Mutating a two-helix minibinder against a HigA family antidote protein

The target was a bacterial addiction module antidote protein of the HigA family.

Target sequence: MIEIKVRHSAGEFLKTMILEERGLTQKWLAQEIGCAERKISEICNNKRGMSAKFALDLERVFGISAELWVTMQAKWELKNARDLAA

Starting binder: SKKKKKKEIRKLINSIVDSLIPAATEAMKKMKEEAGEDDPEVEEIIKELEDVVVSILDALFDMKKSL

Computed backbone of the complex, before any changes:
């Protein structure tokens, strides 16, 4: 079986493929979720991981399954950790 | 022009992403409902689908960035 690897974090996907593509700001998302704008910025720039709670917030706002967000982030975190250990 | 073709390809990638996400979300939701939450074989299939969908989304993102 060929292992498929994830090259981008859930935060990168949120930043580029959702927010930028739809013309939405990080400030707008922070207001919709009810969190600090700095938290959104840190997630989008890979300075903070994405929790299951945050993934549920994204599902509520965008209708995108929390499971997809969590899986994308987990696979990226595993790959990134392995690359740093090498 | 080359710039117009790249913009059109990015729009097609966006269209695929916008179609894939709702379809996958609905399919996984229906599979969980039909499984009754206690069927480990169906739960494993749902997990494999999640992995495949995430891999496709990541690949589409990577392709868009390369344009």
């Amino acid at each position: 079986m060929i292992e498929i690897k994830v090259r981008h974090s859930a935060g990168e996907f949120l930043k580029t493929m959702i927010l930028e593509e739809r013309g939405l700001t990080q400030k707008w998302l922070a207001q919709e979720i009810g969190c600090a704008e700095r938290k959104i910025s840190e997630i989008c720039n890979n300075k903070r991981g994405m929790s299951a709670k945050f993934a549920l917030d994204l599902e509520r706002v965008f209708g995108i399954s929390a499971e997809l967000w969590v899986t994308m982030q987990a696979k990226w975190e595993l790959k990134n950790a392995r690359d740093l250990a090498a | 022009s080359k710039k117009k073709k790249k913009k059109e390809i990015r729009k097609l990638i966006n269209s695929i992403v916008d179609s894939l996400i709702p379809a996958a979300t609905e399919a996984m939701k229906k599979m969980k409902e039909e499984a009754g939450e206690d069927d480990p074989e169906v739960e494993e299939i749902i997990k494999e689908l999640e992995d495949v969908v995430v891999s496709i989304l990541d690949a589409l993102f990577d392709m868009k960035k390369s344009l």

All structures and binding effects described here were predicted by computation, not measured.

The first variant combined K32->R and D58->T, and it was predicted to bind far worse than the starting design, our first template. No reliable bound structure emerged. Binder K32 had formed a salt bridge with target E67, while binder D58 had rested against target V6 and R7 and hydrogen-bonded to the backbone of R7 and H8. Arginine keeps the positive charge, so I suspected the threonine, a poorer partner for backbone amides than aspartate.

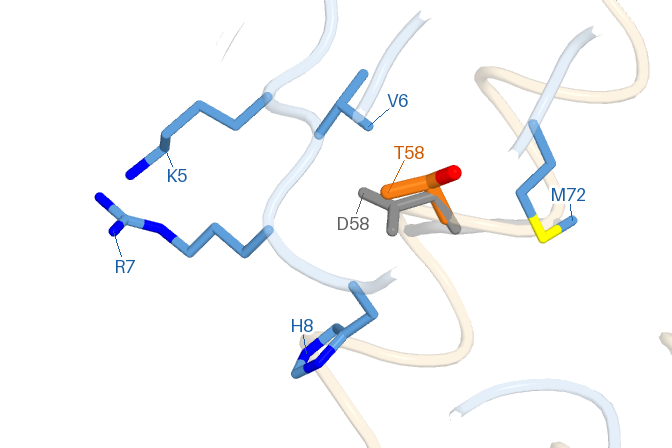
D58->T near target V6, R7 and H8, with the old side chain gray, the new one orange and target residues blue. These views use one predicted model apiece and draw its polar contacts as dashes; the text follows the consensus of the predictions, so the two can differ.

Incorporating L57->G and F61->L left predicted affinity about the same. Both lay in the binder's second helix. L57 had packed against target F13 and M72, whereas glycine only grazed F13. Leucine at 61 kept the phenylalanine's target neighbors: H8, E12, F13, T16 and M17. Binder V17 also settled against target F13 and M17, which may have offset the lost hydrophobic contact.

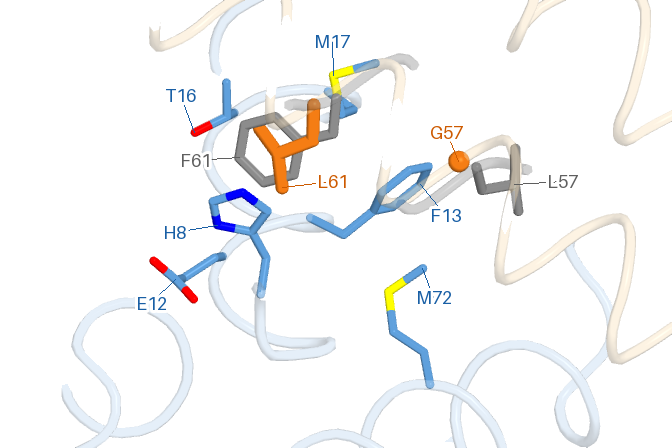
L57->G and F61->L with target H8, F13, M17 and M72.

The outcome of E50->D and D51->S was no real change in predicted binding. Aspartate at 50 stayed against target E67 and added a hydrogen bond to target T71, while serine at 51 gave up the salt bridge to target K75. Either these effects canceled or neither mattered much, and the template stayed.

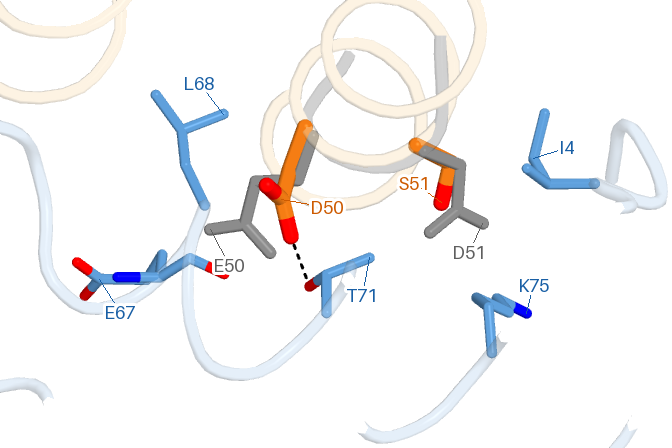
E50->D and D51->S with target E67, T71 and K75.

Set against the template, the variant with F61->H and K64->H was predicted to bind tighter. Histidine at 61 kept the same neighbors, and its polar ring plausibly suited a site mixing target F13 and M17 with H8, E12 and T16. At 64, a hydrogen bond and packing replaced the salt bridge to target E21, and contact with target M17 persisted. Elsewhere, binder D18 gained a salt bridge to target R22, and N14 moved its hydrogen bond from target E21 to the M17 backbone. The credit could not be divided, and both histidines entered the template.

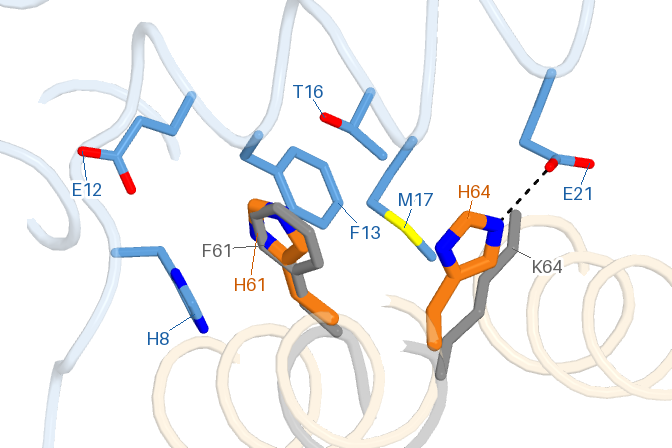
F61->H and K64->H with target H8, F13, M17 and E21.

For S55->N with L57->A, the expected binding was weaker than the template's. Asparagine stayed against target I4 and added a hydrogen bond to target K75, while alanine kept target F13 but lost M72. That lost packing might have mattered, but glycine at 57 had been tolerated in another setting, so side-chain size alone could not explain the result.

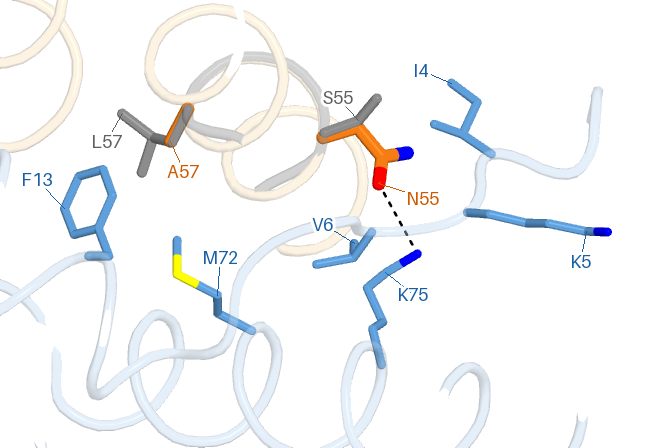
S55->N and L57->A with target I4, F13, M72 and K75.

The variant carrying I21->A and D38->G was predicted to bind better. Position 21, in the binder's first helix, touched target I64 with either side chain, and loop position 38 made no lasting target contact before or after. Binder T25 regained a hydrogen bond to the backbone of target S65. Perhaps alanine let the helix sit more comfortably, or glycine eased the loop. This became the template.

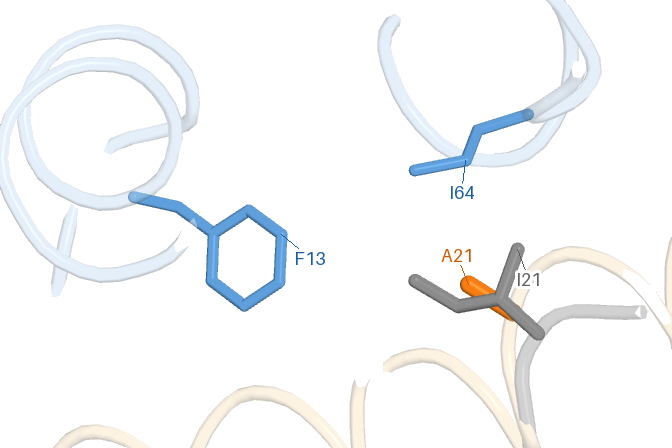
I21->A with target F13 and I64.

Introducing K32->R and E50->A raised predicted affinity. Arginine kept the salt bridge to target E67, which pointed to D58->T as the likely cause of the first variant's loss. Alanine at 50 removed a negative charge from beside E67 and rested on target T71 instead. Binder M28 and I46 now packed against E67, although binder E43 brought its own negative charge close. Less repulsion and crowding at 50 seemed plausible, though arginine may have contributed. Both mutations were carried forward.

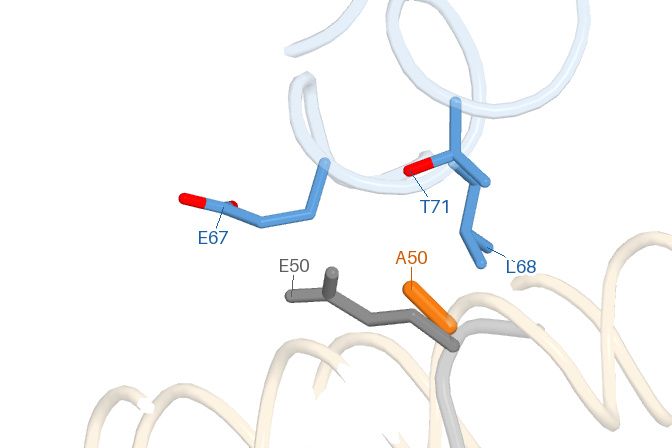
E50->A with target E67, L68 and T71.

The result of A50->T and L60->N was a predicted loss of binding. Threonine reached target E67 and L68 as well as T71, while position 60 only brushed target M17 with either residue. More contact was evidently not enough. A branched side chain may have fitted poorly at 50, or asparagine may have weakened the binder's own helix.

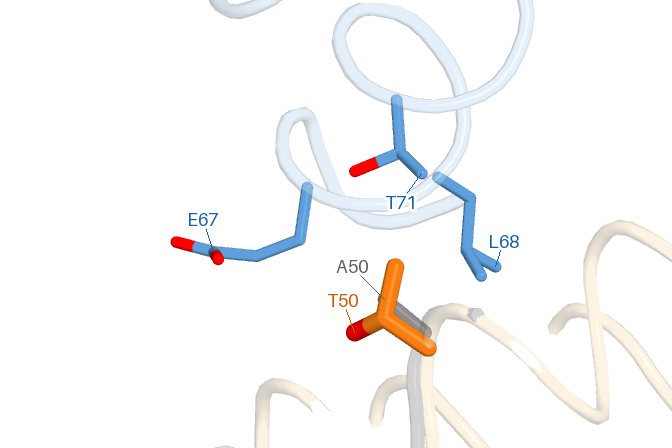
A50->T with target E67, L68 and T71.

Compared with the template, the N14->R and L60->I variant was modelled as the weaker binder. Arginine exchanged the hydrogen bond to the backbone of target M17 for one to the backbone of target E21, and added a salt bridge to E21. Isoleucine remained at the fringe of M17. These contacts did not explain the loss, though both variants that replaced L60 had fared worse, hinting at a structural role for that leucine.

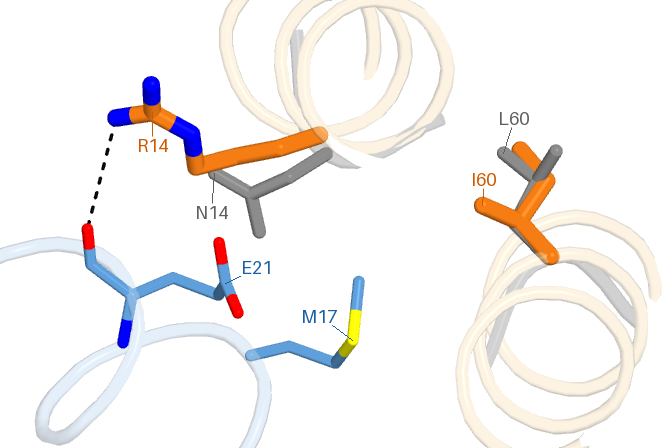
N14->R and L60->I with target M17 and E21.

With A24->E and A50->R, we expected far weaker binding. Binder A24 had lain just at the edge of target L68, and glutamate there hydrogen-bonded to target S65. Arginine at 50 spread across target E67, L68 and T71 without forming a salt bridge. Binder M28 lost its packing on L68, and T25 its packing on target I64, suggesting that the larger, charged side chains disturbed the fit around this hydrophobic patch.

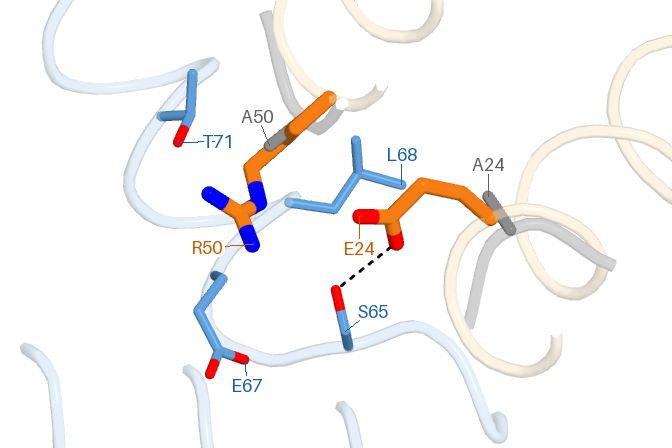
A24->E and A50->R with target S65, E67, L68 and T71.

The V54->Q and H61->R variant was predicted to bind far worse, and no trustworthy complex was obtained. Binder V54 had nestled among target L68, T71 and M72, and H61 against the surface around target F13 and M17. Putting a polar amide in the first site and a long, charged side chain in the second probably spoiled the packing, though either might have sufficed.

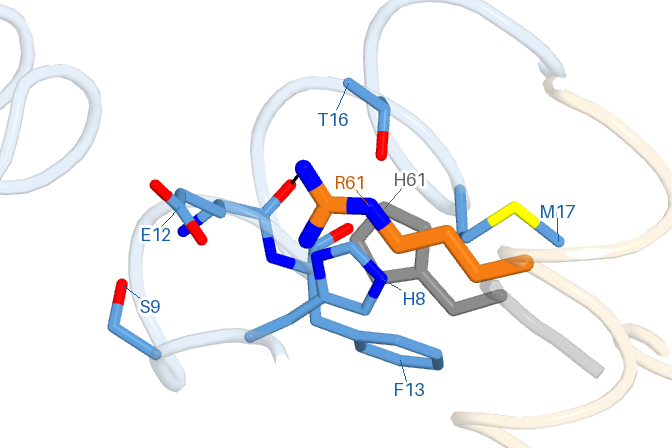
H61->R with target H8, E12, F13, T16 and M17.

Incorporating N14->I and K65->S made little difference to predicted affinity. Isoleucine could not hydrogen-bond to the backbone of target M17, but packed against M17 and E21 instead. Serine at 65 largely let go of target H8. Neither original contact appeared essential, and the template was kept.

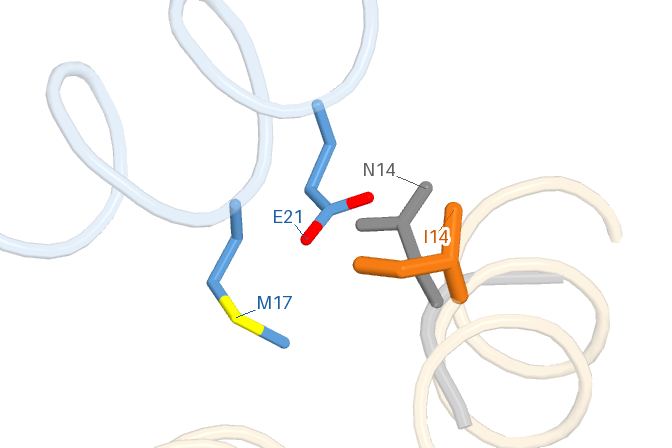
N14->I with target M17 and E21.

The outcome of R32->V and V54->Y was a large loss of predicted binding. Valine at 32 gave up the salt bridge to target E67 and found no lasting partner. Tyrosine at 54 kept target T71 and M72 but left L68, reaching toward V6 and K75, and binder D51 and S55 lost contact with target I4. The ring was probably too large for the valine's niche, though the missing salt bridge could have cost as much.

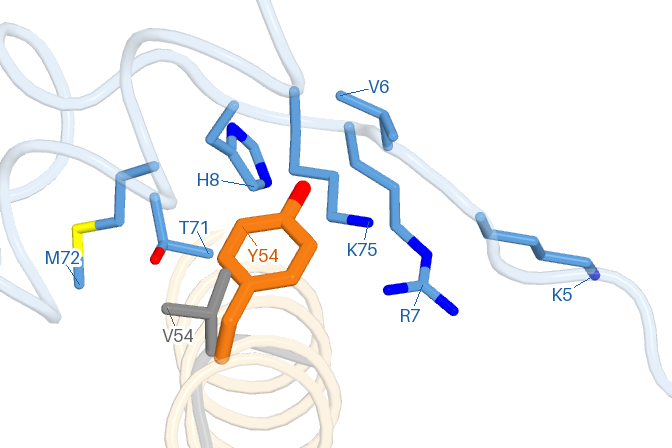
V54->Y with target V6, T71, M72 and K75.

Against the template, the D58->K and K65->R variant was predicted to bind much more weakly. Lysine at 58 lost the hydrogen bonds to the backbone of target R7 and H8, along with the packing on V6 and R7. At 65, arginine shifted from target H8 to T16. Since serine had been tolerated at 65, I suspected the charge reversal, as lysine's side chain cannot accept hydrogen bonds from backbone amides.

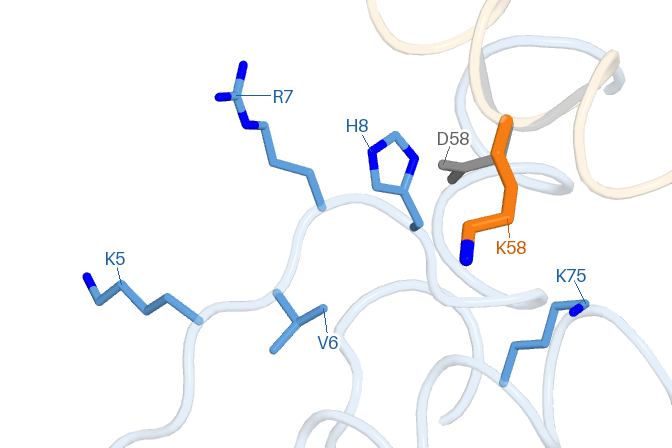
D58->K with target V6, R7 and H8.

For A24->D with V53->N, the expected binding was far below the template's. Aspartate pressed against target L68, asparagine at 53 nearly lost touch with it, and binder M28 also came away from it. New polar contacts elsewhere, including a salt bridge from binder R10 to target E21, did not compensate. Surrounding an exposed leucine with polar groups was the likely problem.

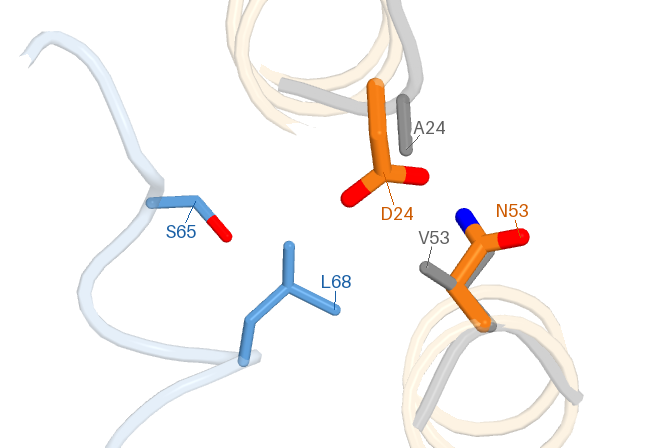
A24->D and V53->N with target S65 and L68.

The D58->W and H61->Y variant was predicted to bind worse. Tryptophan lay against target V6, H8, M72 and K75 and kept a hydrogen bond to the H8 backbone, but lost the one to R7. Tyrosine retained the histidine's neighbors. The retained bond and added packing may explain why the loss was milder than with threonine or lysine at 58.

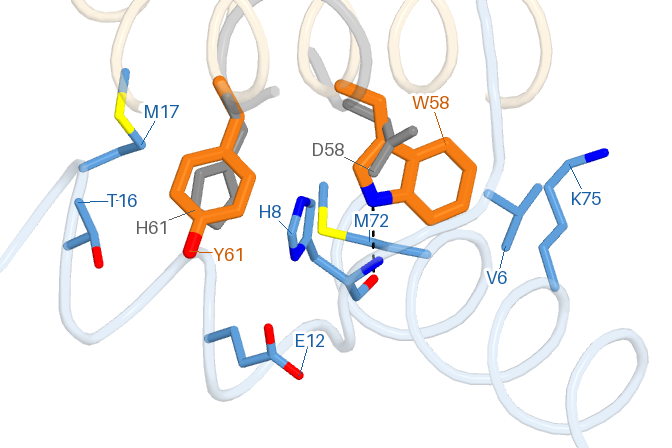
D58->W and H61->Y with target V6, H8, M17 and M72.

Introducing D62->S and H64->Y left predicted affinity on par with the template's. Serine preserved the hydrogen bond to target H8 but lost contact with R7. Tyrosine kept the hydrogen bond to target E21 and the packing on M17, and also reached T16. The main interactions thus survived in different chemical form, and the template stood.

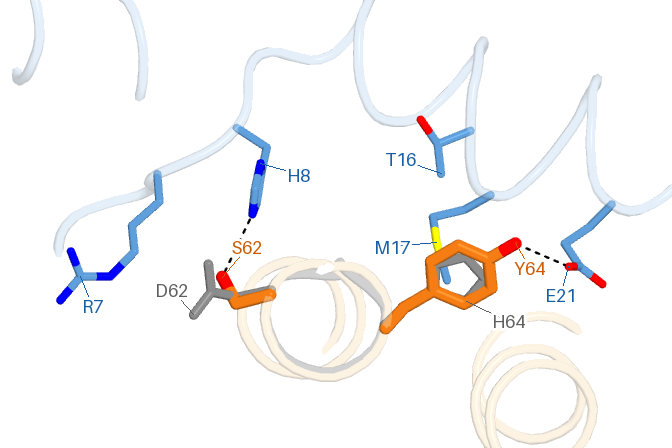
D62->S and H64->Y with target R7, H8, M17 and E21.

The best design therefore carried I21->A, K32->R, D38->G, E50->A, F61->H and K64->H. It was predicted to bind far better than the starting design, with a confidently modelled interface.

Final binder: SKKKKKKEIRKLINSIVDSLAPAATEAMKKMREEAGEGDPEVEEIIKELADVVVSILDALHDMHKSL

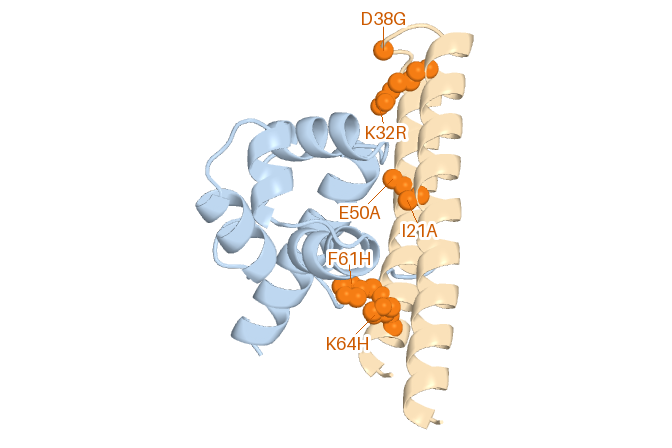
The final complex, with the target pale blue, the binder pale orange and side chains that differ from the start as orange spheres.

Because mutations came in pairs, the preferences at single positions remain inferences. The predictions favored a binder whose second helix laid compact hydrophobic side chains, V53 and V54, on target L68, with V54 also reaching T71 and M72 and the first helix's M28 covering L68. They favored aspartate at binder 58 to hydrogen-bond to the backbone of target R7 and H8, and a positive residue at 32 to pair with target E67. Histidine at 61, beside target F13 and M17, did best when paired with a ring at 64 able to hydrogen-bond to target E21. Alanine was favored at binder 21, 24 and 50, and leucine was best left at 60. Binder positions 14, 51, 62 and 65 tolerated some substitutions.

The predictions argued against acids at binder 24, polar or bulky replacements for the two valines, arginine at 50 or 61, and giving up D58. Extra hydrogen bonds or salt bridges did not rescue variants that lost packing around target L68.